# Designing a minibinder for a Roadblock/LC7 domain protein

The target is a Roadblock/LC7 domain protein from unclassified Methanomassiliicoccales.

Target sequence: MQDVAKLNNVVVKLSKMDSVVNVYASSRAGVFALGAAPKMTDRAMISAITSMMLGAAEQIGREMGDELNHVTLHLNDSCMVILGVGNKHLIGMVLDRSADPDKVAKEAISIIAQA

Starting binder: MTVEQLETLIALYKGHLAISEEALKALPKSGKSYESGMVNKENAEEAIEINKVLLAEARREKAERERQ

Computed backbone of the complex, before any changes:
């Protein structure tokens, strides 16, 4: 299931969740697609780096005989959740410091599945 | 992005691709792990090609500025 309109609808829904600061989508090839990249960042560079991070994390899952659920980055003032969407896209989410990233990721996966 | 940033990204994606290719050699050519690994490889290949195009553009723009 791959459709830019559906991807946009998911990004909009995720952006309205409590504790979610920014949501963007990129291709897994590192090209920014839509949404809002983290403020004060180069969205092209963020998209490229998160695509590499997601791919590397997925490889760890394969090496372990498992499947990646999501990536969480815990920064000092925020955190970030990175999720794959099908074979070609990813979603990056910046959360405020008080968020529960595992709960947010679970809700995001549910929203993506229903789209 | 600058020429230097694009060169760095291409080098990083090439390393990522090489790891992906090596990991695929260890897998039977069917099943979920192989299919997932092939998707990862194909996305890395696409990223390299996209950034090569952007690099060629960045080099042309830099050369244009330096002629002035």
């Amino acid at each position: 299931m791959q459709d830019v309109a559906k991807l946009n609808n998911v990004v909009v829904k995720l952006s309205k969740m409590d504790s979610v600061v920014n949501v963007y989508a990129s291709s897994r090839a590192g090209v920014f697609a839509l949404g809002a990249a983290p403020k004060m960042t180069d969205r092209a560079m963020i998209s490229a780096i998160t695509s590499m991070m997601l791919g590397a994390a997925e490889q760890i899952g394969r090496e372990m005989g498992d499947e990646l659920n999501h990536v969480t980055l815990h920064l000092n003032d925020s955190c970030m959740v990175i999720l794959g969407v099908g074979n070609k896209h990813l979603i990056g989410m910046v959360l405020d410091r008080s968020a529960d990233p595992d709960k947010v990721a679970k809700e995001a996966i549910s929203i993506i599945a229903q789209a | 992005m600058t020429v230097e940033q694009l060169e760095t990204l291409i080098a990083l994606y090439k390393g990522h691709l090489a790891i992906s290719e090596e990991a695929l050699k260890a897998l039977p050519k069917s099943g979920k792990s192989y299919e997932s690994g092939m998707v990862n490889k194909e996305n890395a290949e696409e990223a390299i090609e996209i950034n090569k195009v952007l690099l060629a553009e960045a080099r042309r723009e830099k050369a244009e500025r330096e002629r002035q």

All structures and binding effects here are computed predictions that experiments would have to confirm.

## Trial 1

What happens when the binder takes Met1Arg, Leu12Ile and Asn43Gln? The modelled interaction gets weaker, so the starting design remains the current lead. Its Met1 rests on target Ala44 and Met45, Leu12 on target Met52, and Asn43 hydrogen-bonds to target Lys88 and the Asn87 backbone. The variant cannot be placed reliably, leaving the cause unclear.

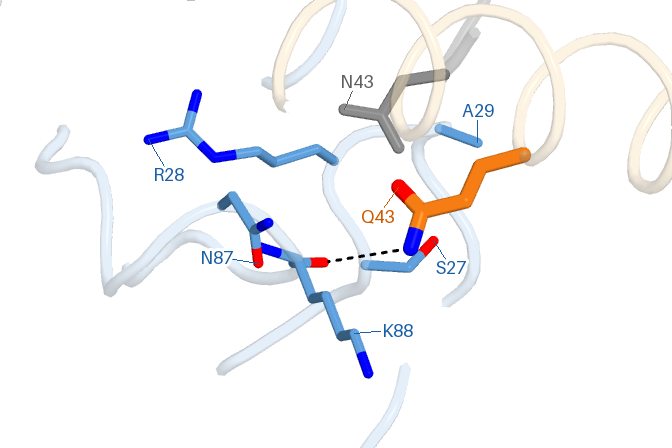
Asn43Gln near target Arg28, Asn87 and Lys88, with the old side chain gray, the new one orange and target residues blue. Throughout, dashed lines are the polar contacts of just the one model drawn; the discussion ignores those that don't recur across predictions.

## Trial 2

How do the binder swaps Asn43Phe and Ile50Val fare? They score below the current lead, again without a dependable pose. Phenylalanine cannot make Asn43's side-chain hydrogen bonds, and valine offers less reach toward target Val31, so either could be responsible.

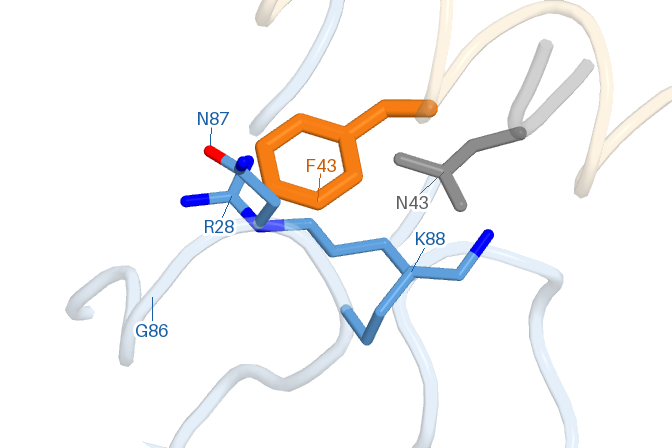
Asn43Phe, overlaid on the earlier pose, near target Arg28, Asn87 and Lys88.

## Trial 3

What about Leu9Phe with Gly37Ala? The modelled interaction gets stronger, and this becomes the current lead. In the binder's first helix, Phe9 keeps leucine's contacts with target Met45 and Ala48 and adds Met52. In the second, Ala37 settles against target Arg62, which glycine only grazed. Both plausibly help by covering more surface.

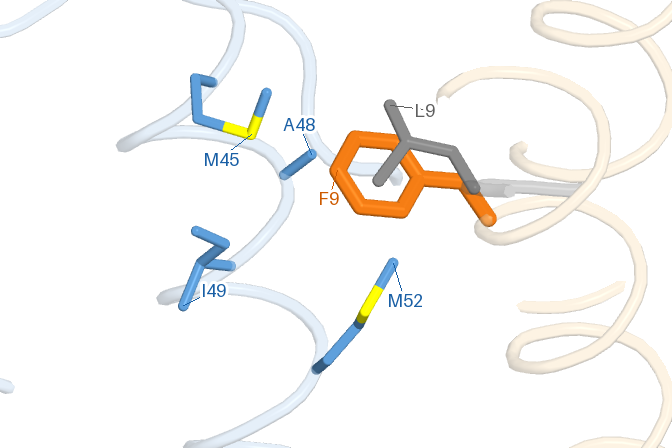
Leu9Phe beside target Met45, Ala48, Ile49 and Met52.

## Trial 4

What comes of His16Gln, Ser33Gln and Asn40Gln together? The design scores far above the current lead and replaces it. Binder Gln16 hydrogen-bonds to the backbone of target Met52, a residue histidine only leaned on. Gln33 reaches beyond target Arg62 to Gly65 and bonds to the Asp66 backbone. Gln40 keeps the bond to target Arg62 and trades Glu58 for the Gly55 backbone. Glutamine's long, flexible amide seems suited to reaching exposed backbone, though the credit is shared.

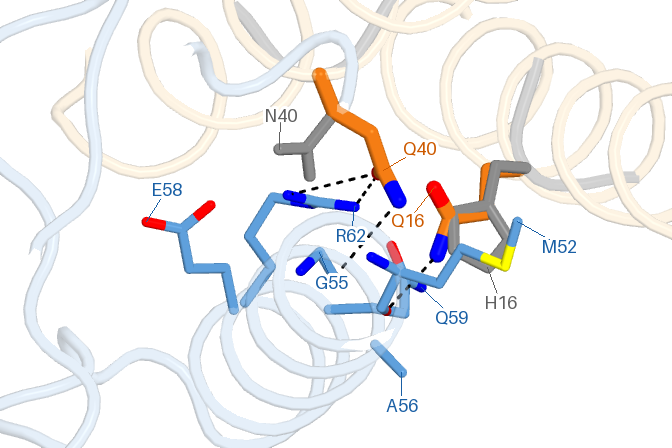
Asn40Gln and His16Gln near target Met52, Gly55, Glu58 and Arg62.

## Trial 5

Where do Leu12Ala and Ile19Met take the binder? Its modelled interaction gets stronger, and both swaps carry forward. These first-helix residues keep their partners, with Ala12 on target Met52 and Met19 on target Gln59, so the contacts do not explain the gain.

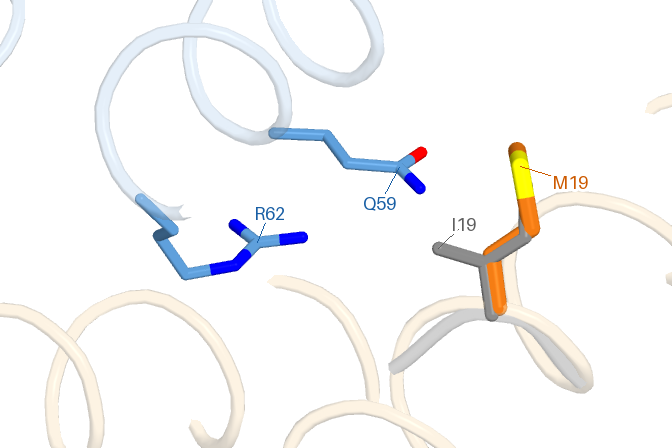
Ile19Met beside target Gln59 and Arg62.

## Trial 6

How does the binder respond to Leu27Val and Ala47Gly? It scores far below the current lead. Binder position 27, in a loop, has no lasting target contact either way. Gly47 nearly loses touch with target Ala29, and binder Tyr13 moves its backbone bond from target Ala48 to Ala29. Removing a methyl group may cost both packing and helix stability.

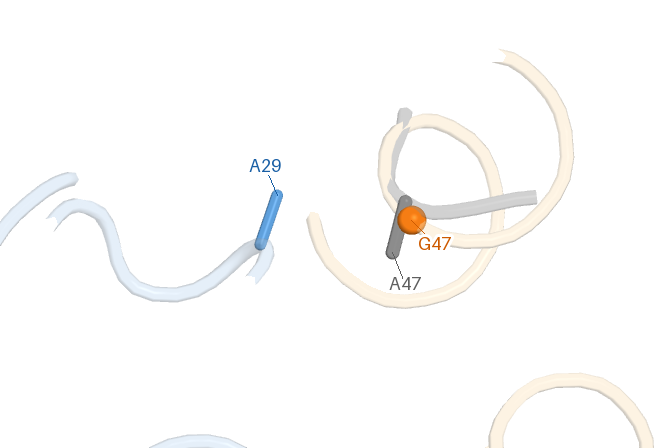
Ala47Gly opposite target Ala29.

## Trial 7

What do Gln40Glu and Glu46Asp do in the binder's second helix? The modelled interaction gets much weaker. Glu40 forms a salt bridge with target Arg62, but loses the Gly55 backbone bond and sits near the like charge of target Glu58. Asp46 still pairs with target Lys88 but leaves Ala29. Repulsion and lost contacts probably outweigh the new bridge.

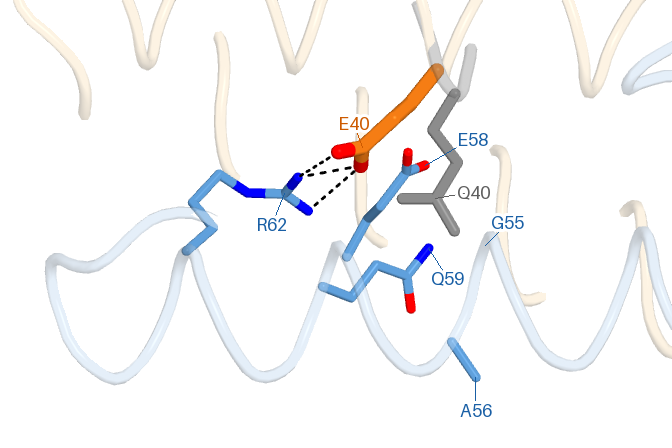
Gln40Glu among target Gly55, Glu58 and Arg62.

## Trial 8

And Tyr13Phe with Gln16Ile in the first helix? This pair scores far below the current lead. Both residues still touch target Met52, but binder Phe13 lacks the hydroxyl that bonded to target Ser51 and the Ala48 backbone, and Ile16 cannot bond to the Met52 backbone. This largely nonpolar patch appears to need polar anchors too.

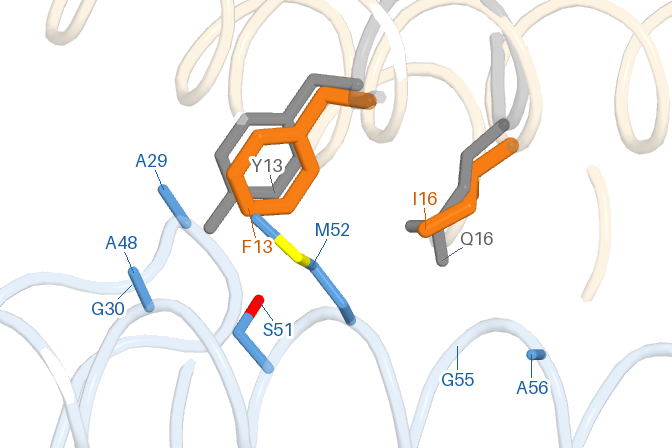
Tyr13Phe and Gln16Ile near target Ala48, Ser51 and Met52.

## Trial 9

What follows from Ser36Phe, Val39Phe and Gln40Glu? The modelled interaction gets weaker. Binder Phe36 gives up serine's bond to target Arg62 and lies against Arg28 and Glu58, while Phe39 exchanges target Arg28 for Lys88. Glu40 again bridges to target Arg62 while crowding Glu58, and binder Gln33 loses its hold. The rings apparently cannot make up for the disrupted polar network.

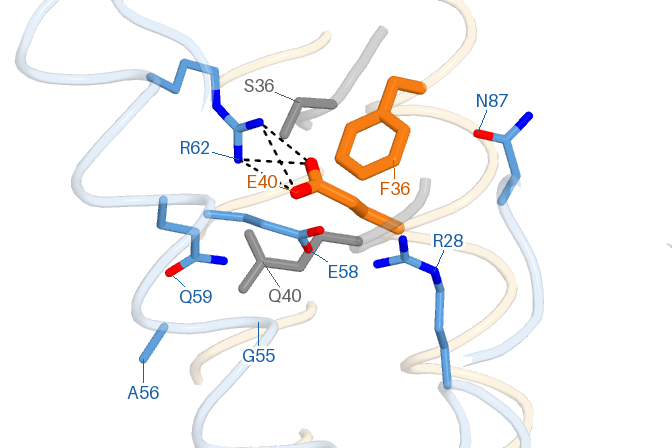
Gln40Glu and Ser36Phe near target Arg28, Glu58 and Arg62.

## Trial 10

How do Ala23Arg, Asn43Asp and Ala47Val work out? They score far below the current lead, and the binder's placement becomes uncertain. Arg23 could bring positive charge near target Arg62, Asp43 lacks the hydrogen-bond donor asparagine offers the target's Asn87 backbone, and Val47 might crowd target Ala29. These remain guesses.

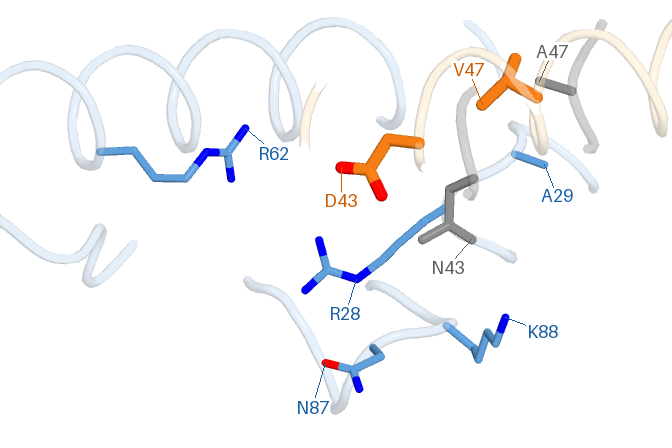
Asn43Asp and Ala47Val near target Arg28, Ala29, Asn87 and Lys88.

## Trial 11

What if the binder takes Gln33Ser and Asn43Phe? The modelled interaction gets much weaker, with no trustworthy pose. In the current lead, Gln33 bonds to the backbone of target Asp66, and Asn43 to that of Asn87. Shortening one and making the other nonpolar probably releases both target loops.

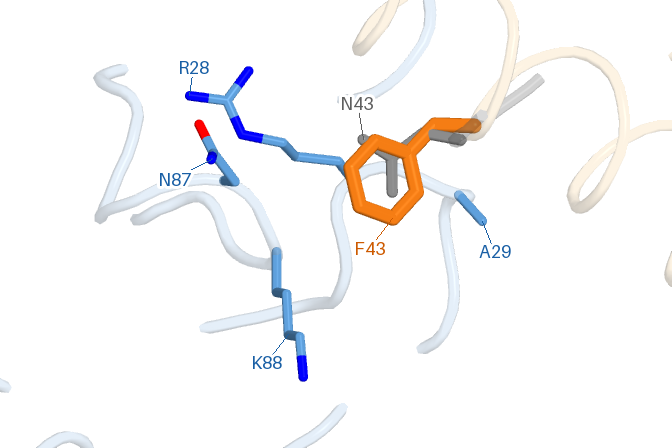
Asn43Phe near target Arg28, Ala29, Asn87 and Lys88.

## Trial 12

What is the effect of Phe9His and Ala12Asp? The variant scores far below the current lead. Binder His9 keeps target Met45 and Met52 but loses Ala48, and Asp12 puts a charge against Met52. Polar groups pay to shed water, and methionine likely offers these little in return.

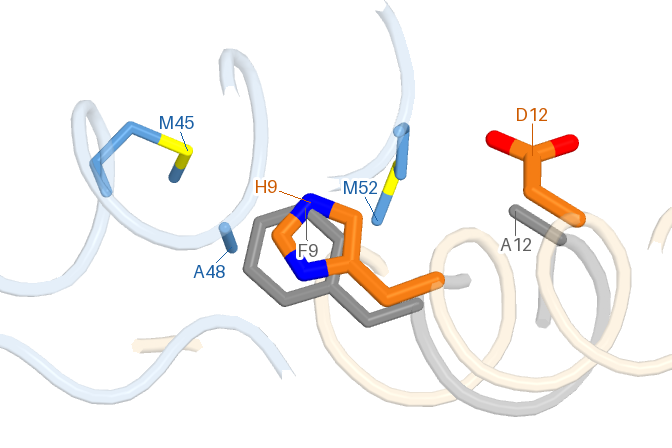
Phe9His and Ala12Asp beside target Met45, Ala48 and Met52.

## Trial 13

What do Tyr13Met, Ser36Trp and Val39Tyr bring? A much weaker modelled interaction results. Binder Met13 still touches target Met52 but forfeits tyrosine's hydrogen bonds. Trp36 leaves target Arg62 for Glu58, and Tyr39 keeps target Asn87 but loses Arg28. As in trials 8 and 9, nonpolar contact seems a poor substitute for well-placed hydroxyls.

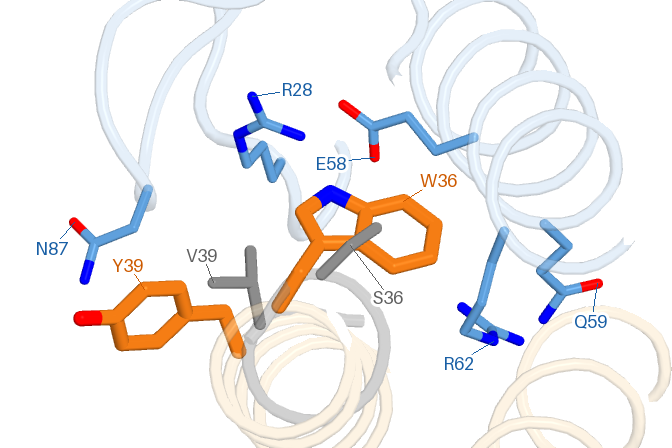
Ser36Trp and Val39Tyr near target Arg28, Glu58, Arg62 and Asn87.

## Trial 14

How does Ala23Ser with Glu42Asp compare? It scores above the current lead and takes its place. Binder Ala23 only brushed target Arg62, whereas Ser23 hydrogen-bonds to target Gln59. Asp42 just reaches target Lys88, where glutamate had no lasting partner. The new bond is the likelier contributor, though neither swap is tested alone.

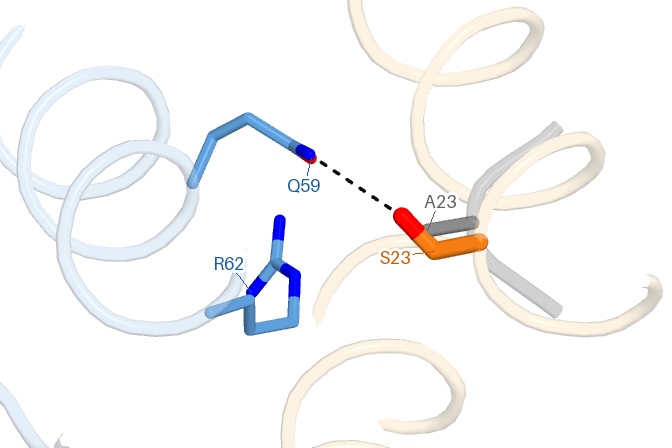
Ala23Ser beside target Gln59 and Arg62.

## Trial 15

What happens with Phe9Leu, Gln33Ser and Ala37Gly, which restore starting residues? The modelled interaction gets much weaker, and the binder shifts. Leu9 touches only target Met45, where phenylalanine also covered Ala48, Ile49 and Met52. Ser33 and Gly37 have no stable target contact, and binder Tyr13 loses its hydrogen bonds. The larger residues may help hold the whole pose.

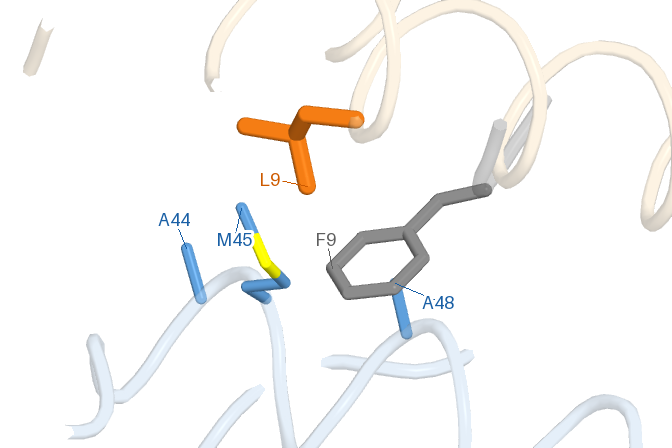
Phe9Leu near target Ala44, Met45 and Ala48, with the old binder overlaid on the new pose.

## Trial 16

What about Phe9Ala, Asp42Glu and Asn43Tyr? The combination scores far below the current lead. Binder Ala9 scarcely reaches target Met52, and Glu42 drifts from target Lys88. Tyr43 keeps a bond to the target's Asn87 backbone and presses on Lys88, whose salt bridge with binder Glu46 disappears. The vacated nonpolar patch and broken bridge are both plausible causes.

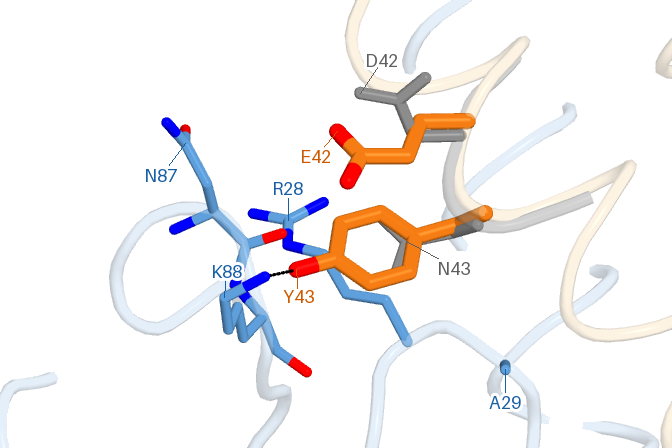
Asn43Tyr and Asp42Glu near target Arg28, Asn87 and Lys88.

## Trial 17

How do Ala12Tyr and Val39Leu fare? The modelled interaction gets weaker, and the current lead stays. Binder Tyr12 remains on target Met52 and adds a bond to its backbone, while Leu39 keeps valine's contacts with target Arg28 and Asn87. Nothing in these contacts accounts for the decline.

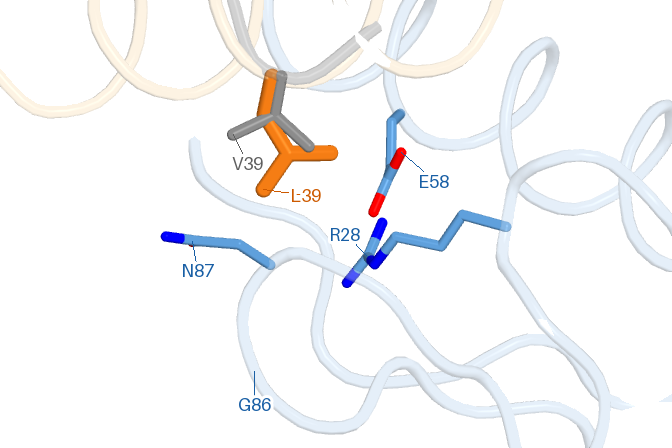
Val39Leu near target Arg28, Glu58 and Asn87.

## The best design and what the target wants

The best design comes from trial 14 and scores far above the start, carrying Leu9Phe, Leu12Ala, His16Gln, Ile19Met, Ala23Ser, Ser33Gln, Gly37Ala, Asn40Gln and Glu42Asp.

Final binder: MTVEQLETFIAAYKGQLAMSEESLKALPKSGKQYESAMVQKDNAEEAIEINKVLLAEARREKAERERQ

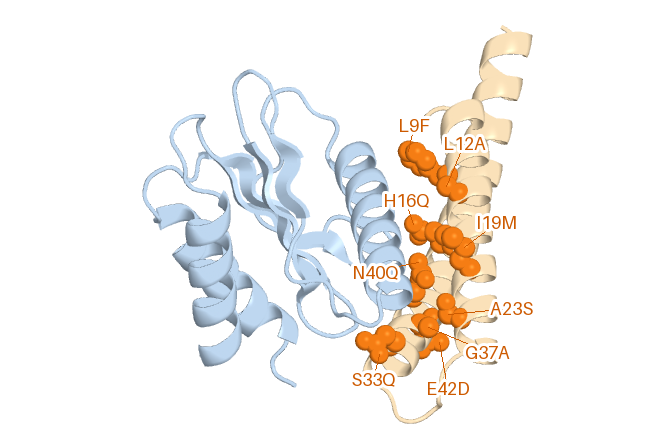
The final complex, with the target pale blue, the binder pale orange and changed side chains as orange spheres.

Since every trial combines swaps, preferences at individual positions are inferences. On the binder's first helix, the predictions favor a large nonpolar ring at position 9 covering target Met45, Ala48, Ile49 and Met52, with a small alanine at 12. They also favor polar anchors: Tyr13 for target Ser51 and the Ala48 backbone, Gln16 for the Met52 backbone, and Ser23 for target Gln59, which binder Met19 also touches.

On the second helix, they favor neutral hydrogen-bonding side chains: Gln33, Ser36 and Gln40 around target Arg62 and the nearby backbone, and Asn43 at the target's Asn87 loop. Binder Glu46 pairs with target Lys88, while Val39, Ala47 and Ile50 supply nonpolar contact with target Arg28, Ala29 and Val31.

The predictions disfavor designs with an acid facing target Glu58 or Met52, bulky rings at binder positions 36, 39 or 43, a smaller residue at 9, or no hydroxyl at 13.